# Substitutions in a helical minibinder against the TrpR-like protein YerC/YecD

The starting design was a 70-residue helical minibinder that could not be placed with confidence on its target, the TrpR-like protein YerC/YecD (possibly a single domain of it). All structures and effects described here came from computation and not from experiment.

Target sequence: MNSKLKDAHMDELFEGVLSLTSVEECYNFFEDLCTITELRAMAQRFQVAKMLDEGQIYSDIVKETGASTATISRVNKCLIYGTDGYRMVLDRAKGKA

Starting design: PSPEERQAIIKEQEPKVEYIRKNYPDKEAVWYAQFFLAALKNAKSDREFRKVLWALKSYVAVQLEDLANQ

Predicted starting complex, target first:
Amino acid sequence: MNSKLKDAHMDELFEGVLSLTSVEECYNFFEDLCTITELRAMAQRFQVAKMLDEGQIYSDIVKETGASTATISRVNKCLIYGTDGYRMVLDRAKGKA
Amino acid sequence: PSPEERQAIIKEQEPKVEYIRKNYPDKEAVWYAQFFLAALKNAKSDREFRKVLWALKSYVAVQLEDLANQ
């Protein structure tokens, strides 16, 4: 584990996330934990990652998601050079069809 | 692409990135243009070069269009 955020409190949060067993439970927990703005920003970045993985161009991603080009580039950098977090989740979604 | 083809592509992108650096007010946006240009110069494989080039060209195109419409 090489995360810059590694600590016991962060581990406790992620164990809580791992205990969720449905989309409904995710809504309940994350709506309590986050502001609506924070949650929408996270959902936007995930949609951006999906669209980049599909090969969509930046202008179409801006139109569909409202994300800034800086946000899109940050996500793209993570897809190319990151810790494979987006890649892992996106690949699992494709394989579970 | 060949080393010569890579250099030609890089030379095409460099003045566009410099123009964005000088004229675009959003420092984070400028940082990503510079990041991808540097990554393009240092790409270790053709696959990495192509992915980075696509990211840089897509980004630069939107930024240059935005500046032209000011």
């Amino acid at each position: 584990m090489n995360s810059k955020l590694k600590d016991a409190h962060m581990d406790e949060l992620f164990e809580g996330v791992l205990s969720l067993t449905s989309v409904e439970e995710c809504y309940n927990f994350f709506e309590d934990l986050c502001t609506i703005t924070e949650l929408r920003a996270m959902a936007q970045r995930f949609q951006v990652a999906k669209m980049l993985d599909e090969g969509q161009i930046y202008s179409d991603i801006v139109k569909e998601t409202g994300a800034s080009t800086a946000t899109i580039s940050r996500v793209n950098k993570c897809l190319i050079y990151g810790t494979d977090g987006y890649r892992m989740v996106l690949d699992r979604a494709k394989g579970k069809a | 692409p060949s080393p010569e083809e890579r250099q030609a592509i890089i030379k095409e992108q460099e003045p566009k990135v410099e123009y964005i650096r000088k004229n675009y007010p959003d420092k984070e946006a400028v940082w990503y243009a510079q990041f991808f240009l540097a990554a393009l110069k240092n790409a270790k494989s053709d696959r990495e070069f192509r992915k980075v080039l696509w990211a840089l060209k897509s980004y630069v195109a939107v930024q240059l269009e935005d500046l032209a419409n000011q």

Each round modified the best design so far and was compared with it. All substitutions were in the binder.

## Round 1. Tyr59→Phe

Tyr59→Phe was predicted to be favorable for binding. With the hydroxyl removed from this helix 3 side chain, the binder took up a defined position, with Phe59 against target Tyr58 and Thr69. A nonpolar group probably suited this patch because burying a hydroxyl without a partner is costly. The substitution was kept.

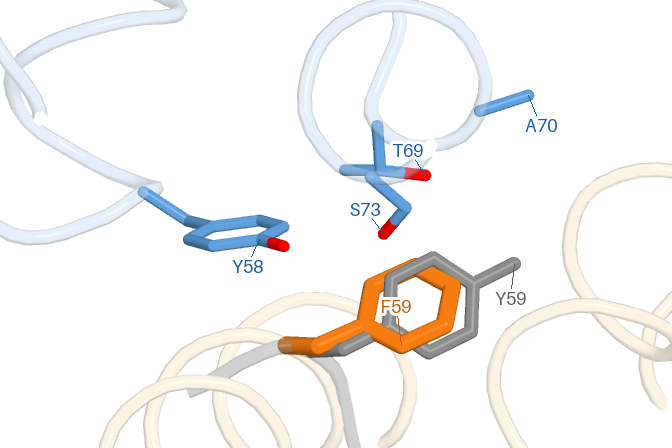
Tyr59→Phe near target Tyr58, Thr69, Ala70 and Ser73, with the old side chain gray, the new one orange and target residues blue. Throughout, dashed lines are the polar contacts of just the one model drawn; the text counts only contacts that most of the models share.

## Round 2. Ala39→Trp

For predicted binding, Ala39→Trp was strongly detrimental. Ala39, in helix 2, had rested against target Tyr81, whereas the variant had no reliable placement. The indole was probably too large for a space that a methyl group had fitted. Alanine was retained.

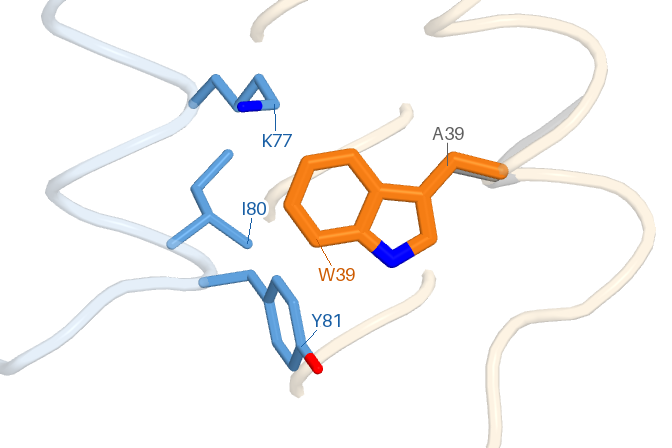
Ala39→Trp near target Lys77, Ile80 and Tyr81.

## Round 3. Glu28→Phe and Glu48→Ser

In modelled binding, the Glu28→Phe, Glu48→Ser variant was severely impaired. Glu28, in helix 2, had touched target Ala70, and Glu48, in helix 3, had lain against target Tyr81 and hydrogen-bonded to it. The variant could not be positioned reliably. Serine may have been too short to reach Tyr81, but the two effects could not be separated. Both substitutions were dropped.

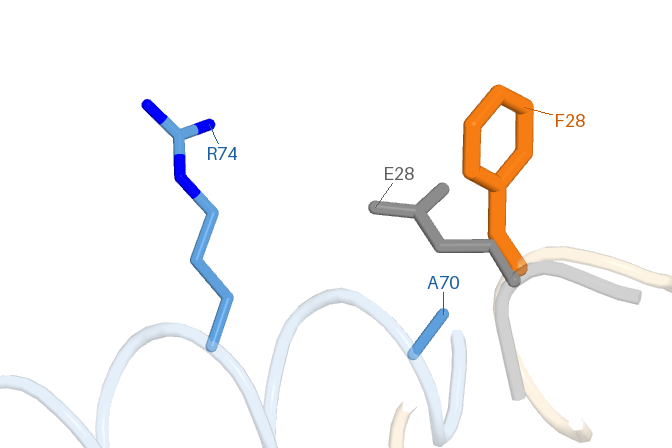
Glu28→Phe near target Ala70 and Arg74.

## Round 4. Glu48→Tyr

Relative to the best design so far, Glu48→Tyr reduced predicted binding. The new ring met target Ile80 but gave up the hydrogen bond and packing with target Tyr81. Binder Ala39 also lost Tyr81, and binder Phe36 lost target Lys77. Binder Lys51 no longer lay near the like-charged target Arg87, but this relief apparently did not offset the loosening around Tyr81. Glutamate was retained.

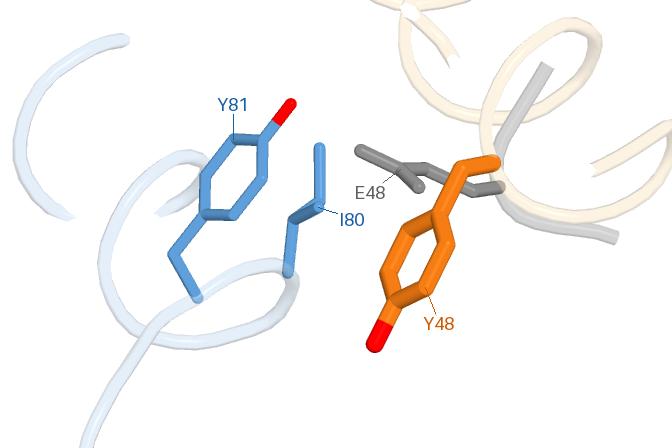
Glu48→Tyr near target Ile80 and Tyr81.

## Round 5. Ala55→Ser

Ala55→Ser was computed to be about neutral for binding. Ala55, in helix 3, had only grazed target Tyr58 and Asn76, while serine formed a hydrogen bond to Asn76. That bond may merely have repaid the cost of taking the hydroxyl out of water. The substitution was not adopted.

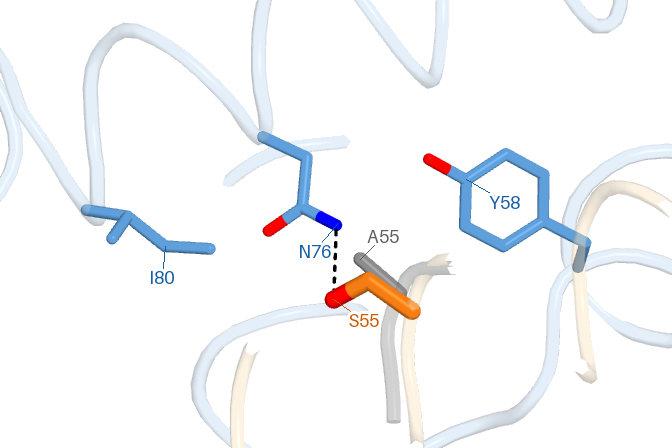
Ala55→Ser near target Tyr58, Asn76 and Ile80.

## Round 6. Val62→Asp

For binding to the target, Val62→Asp was predicted to be detrimental. Val62, in helix 3, had nestled against target Tyr58, Ser59 and Thr69, and its replacement left the binding mode uncertain. A carboxylate was probably a poor match for this uncharged patch. Valine was retained.

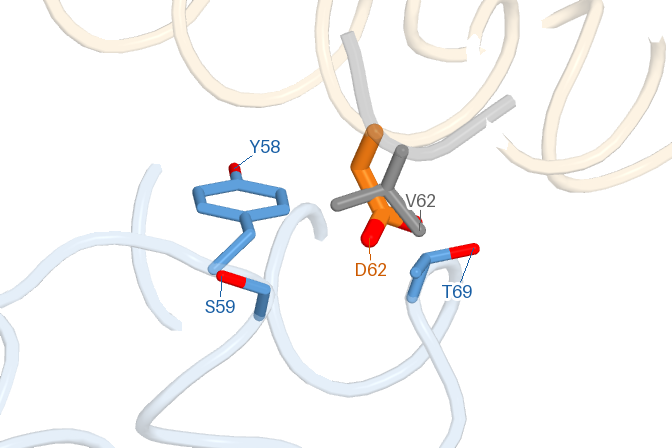
Val62→Asp near target Tyr58, Ser59 and Thr69.

## Round 7. Tyr32→Asp

Predicted binding of the Tyr32→Asp variant was greatly impaired. Tyr32, in helix 2, had lain across target Ser73 and Arg74, and without it no dependable complex emerged. Although aspartate could in principle pair with arginine, the broad surface of the ring seemed to matter more. Tyrosine was retained.

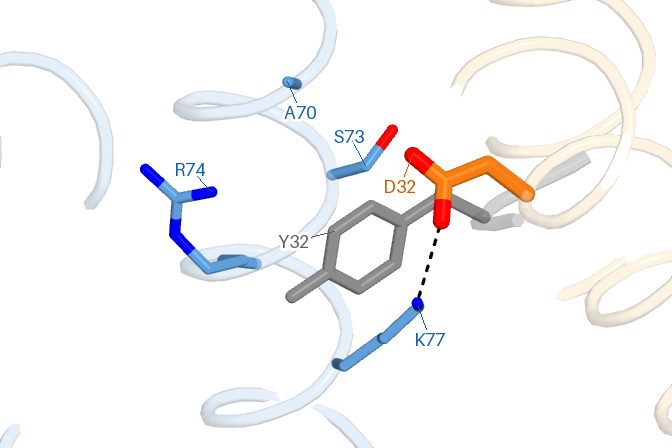
Tyr32→Asp near target Ala70, Ser73, Arg74 and Lys77.

## Round 8. Ser58→Asp and Phe59→Ile

Together, Ser58→Asp and Phe59→Ile did essentially nothing to predicted binding. Binder Asp58 preserved the serine's packing and backbone hydrogen bond with target Tyr58 and also reached target Ile57. Ile59 kept Tyr58 but lost target Thr69. Elsewhere, binder Ala29 gained target Ala70 and binder Phe36 gained target Asn76, while binder Lys51 left target Ile80. Gains and losses appeared to cancel, and the pair was not adopted.

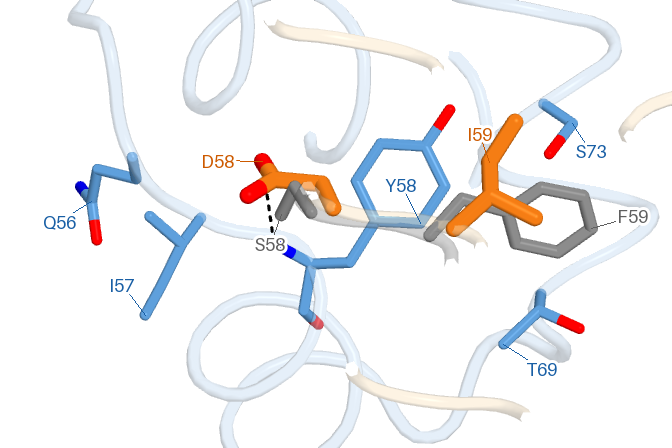
Ser58→Asp and Phe59→Ile near target Gln56, Ile57, Tyr58, Thr69 and Ser73.

## Round 9. Ala39→Tyr

Ala39→Tyr was unfavorable for modelled binding. As with tryptophan, a well-defined complex, in which alanine touched target Tyr81, gave way to an uncertain one. The penalty was smaller, consistent with a smaller ring crowding the same tight space. Alanine was again retained.

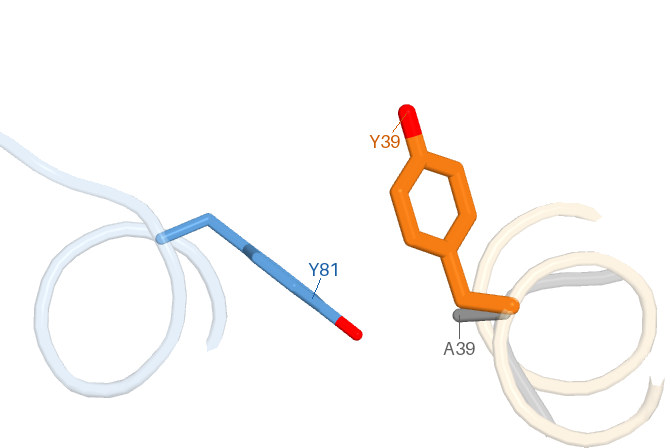
Ala39→Tyr near target Tyr81.

## Round 10. Tyr32→Asp and Ala39→Ile

For computed binding, Tyr32→Asp with Ala39→Ile was highly detrimental. The side chains that had met target Ser73, Arg74 and Tyr81 were replaced, and the binder had no convincing orientation. Because Tyr32→Asp alone had caused a large loss, the effect of isoleucine could not be judged. Neither substitution was kept.

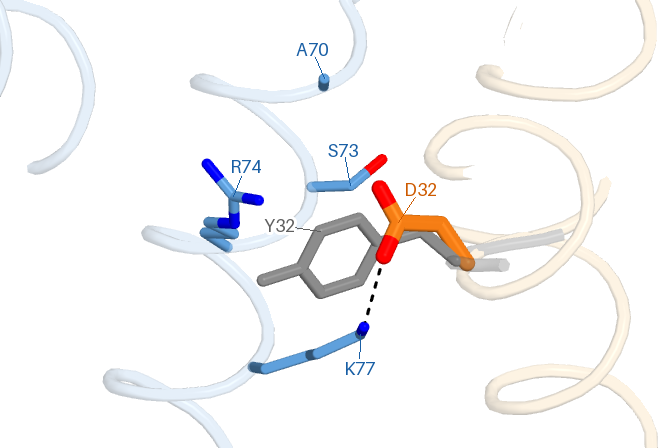
Tyr32→Asp near target Ala70, Ser73, Arg74 and Lys77.

## Round 11. Ala38→Ser and Trp54→Phe

In predicted binding, the Ala38→Ser, Trp54→Phe variant was improved. Position 38, in helix 2, made no consistent target contact before or after. In helix 3, Trp54 had touched target Ile57, whereas Phe54 lay along the loop residues Gly55, Gln56 and Ile57. Binder Phe36 lost its contact with target Lys77. The smaller ring may have fitted the loop better, although neither substitution was tested alone. Both were carried forward.

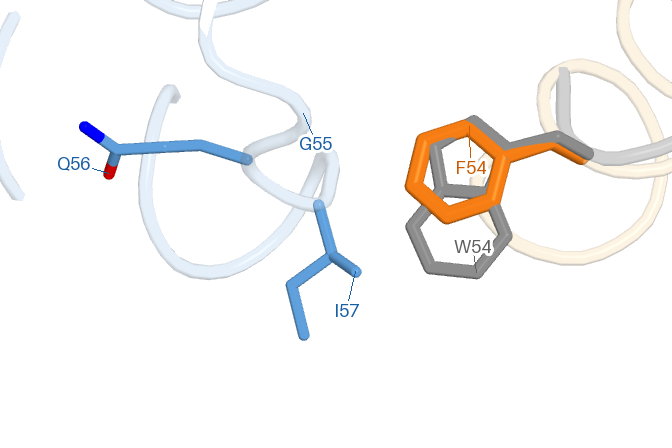
Trp54→Phe near target Gly55, Gln56 and Ile57.

## Round 12. Gln63→Leu

Compared with the best design so far, Gln63→Leu improved predicted binding. Both side chains only brushed target Thr69, and binder Phe54 lost target Gln56, so the contacts did not explain the gain. Leucine may have stabilized helix 3 or extended the nonpolar surface beside binder Phe59 and Val62. It was kept.

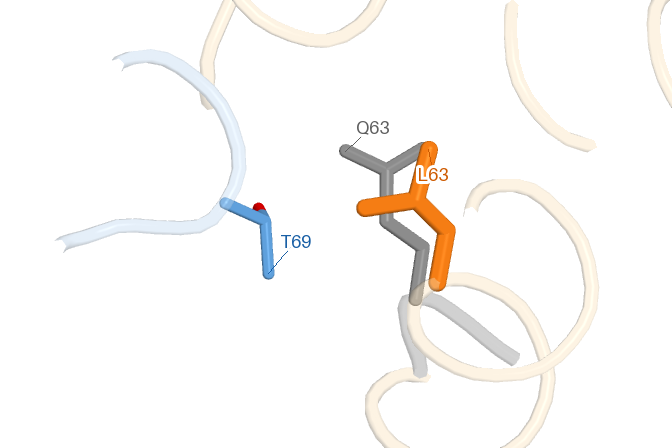
Gln63→Leu near target Thr69.

## Round 13. Phe36→Gln

Phe36→Gln was predicted to be very unfavorable for binding. Phe36, in helix 2, had contacted target Ser73 and Lys77, while the variant could not be placed with any certainty. A flexible, polar amide probably could not replace the ring's packing against the target helix. Phenylalanine was retained.

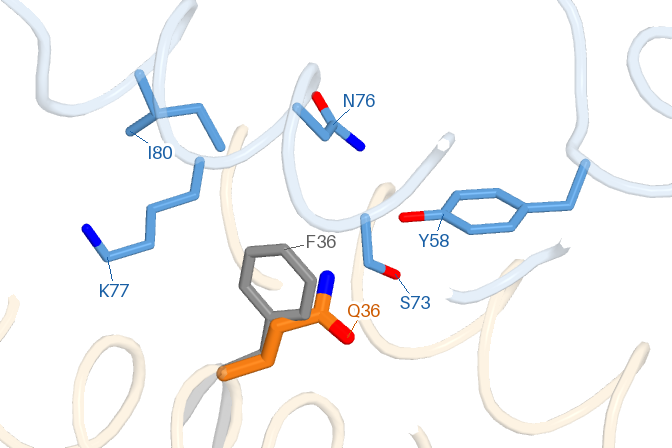
Phe36→Gln, with the variant laid onto the earlier design's pose, near target Tyr58, Ser73, Asn76, Lys77 and Ile80.

## Round 14. Glu48→Phe and Phe59→Met

For predicted binding, Glu48→Phe with Phe59→Met was roughly neutral. Phe48 lost the hydrogen bond to target Tyr81 but lay against both that ring and target Ile80. Met59 kept target Tyr58 and lost Thr69 and Ser73. Binder Phe36 gained target Asn76 and Ile80, and binder Leu63 closed on target Thr69. Conversely, binder Ala39 left target Tyr81, and binder Lys51 and Val52 left target Ile80. The hydrogen bond was thus apparently dispensable in this combination, but the pair was not adopted.

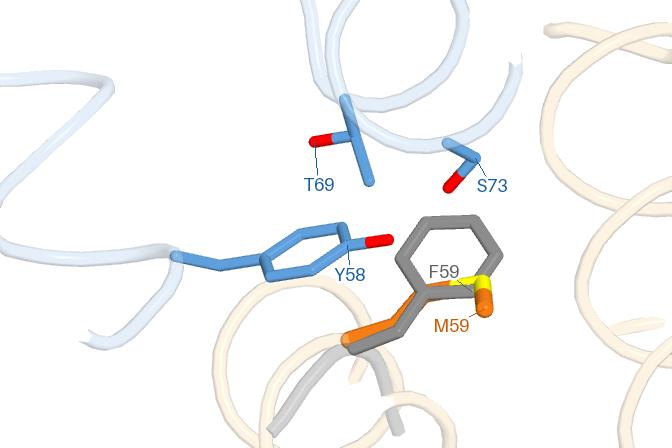
Phe59→Met near target Tyr58, Thr69 and Ser73.

## Round 15. Phe59→Ile

The Phe59→Ile variant was impaired in computed binding. Phenylalanine had reached target Tyr58, Thr69 and Ser73, but isoleucine reached only Tyr58. Binder Phe54 also left target Gly55 and Ile57, and binder Ser58 lost its hydrogen bond to the target Tyr58 backbone. Branching close to the backbone may have made isoleucine a poor fit. In round 8, Asp58 or the different background might have masked that cost. The substitution was dropped.

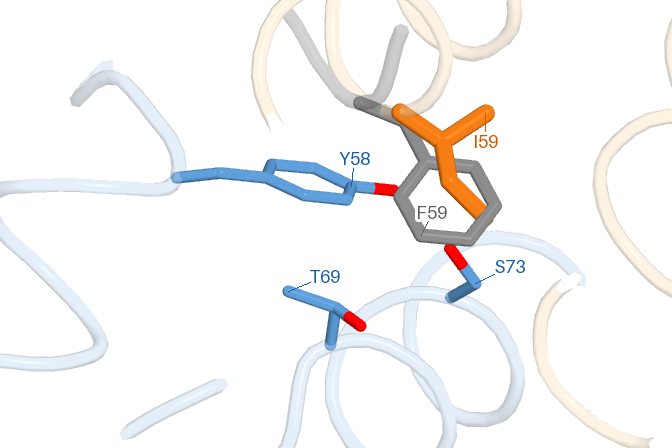
Phe59→Ile near target Tyr58, Thr69 and Ser73.

## Round 16. Phe59→Leu

Phe59→Leu improved predicted binding over the best design so far. Leucine gave up target Ser73 but, unlike isoleucine and methionine, held both target Tyr58 and Thr69. Binder Tyr32 gained target Ala70, and binder Leu63 settled against target Thr69. A compact side chain branching farther from the backbone may have let the helices sit closer to the target. The substitution was kept.

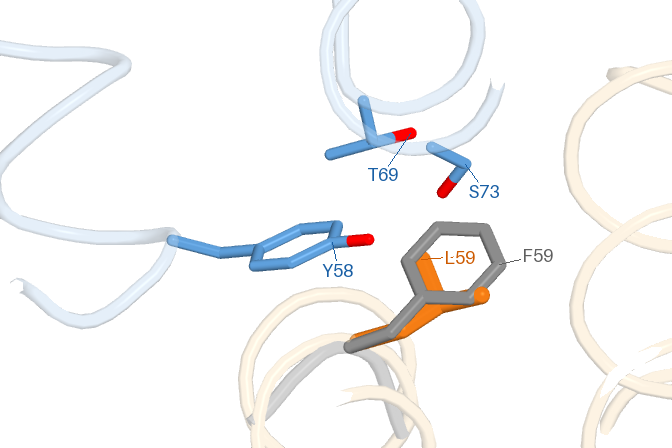
Phe59→Leu near target Tyr58, Thr69 and Ser73.

## The final design and what the target favored

The round 16 variant was the best overall. It differed from the start by Ala38→Ser, Trp54→Phe, Tyr59→Leu and Gln63→Leu, and had far better predicted binding and a confidently modelled interface.

Final design: PSPEERQAIIKEQEPKVEYIRKNYPDKEAVWYAQFFLSALKNAKSDREFRKVLFALKSLVAVLLEDLANQ

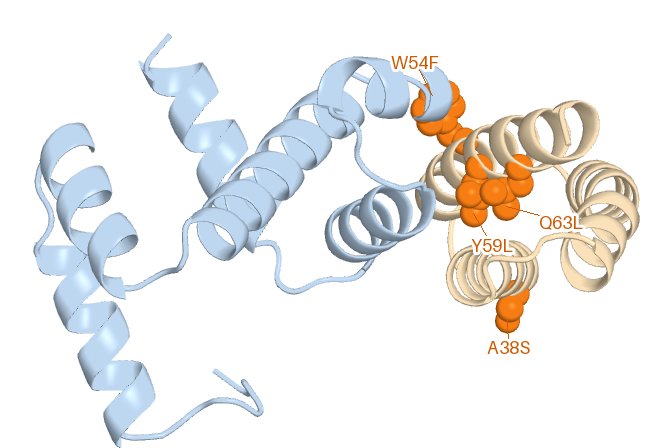
The final complex, with the target pale blue, the binder pale orange and side chains differing from the start shown as orange spheres.

The predictions favored a largely nonpolar interface carried by binder helices 2 and 3. Around target Tyr58 and Thr69, they favored Leu59, Val62 and Leu63, with leucine ahead of phenylalanine at position 59 and both ahead of tyrosine or isoleucine. Binder Ser58 hydrogen-bonded to the target Tyr58 backbone, and Phe54, introduced together with Ser38, covered the adjoining target loop.

Along the target helix from Ala70 to Tyr81, the predictions favored aromatic rings at binder positions 32 and 36, a small residue at 39, and glutamate over tyrosine at 48, beside target Tyr81. Binder Glu28, Phe35, Lys51 and Val52 also contributed contacts but were never varied alone. The models argued against aspartate at 32 or 62, glutamine at 36 and large rings at 39, and an added hydrogen bond at 55 brought no clear benefit.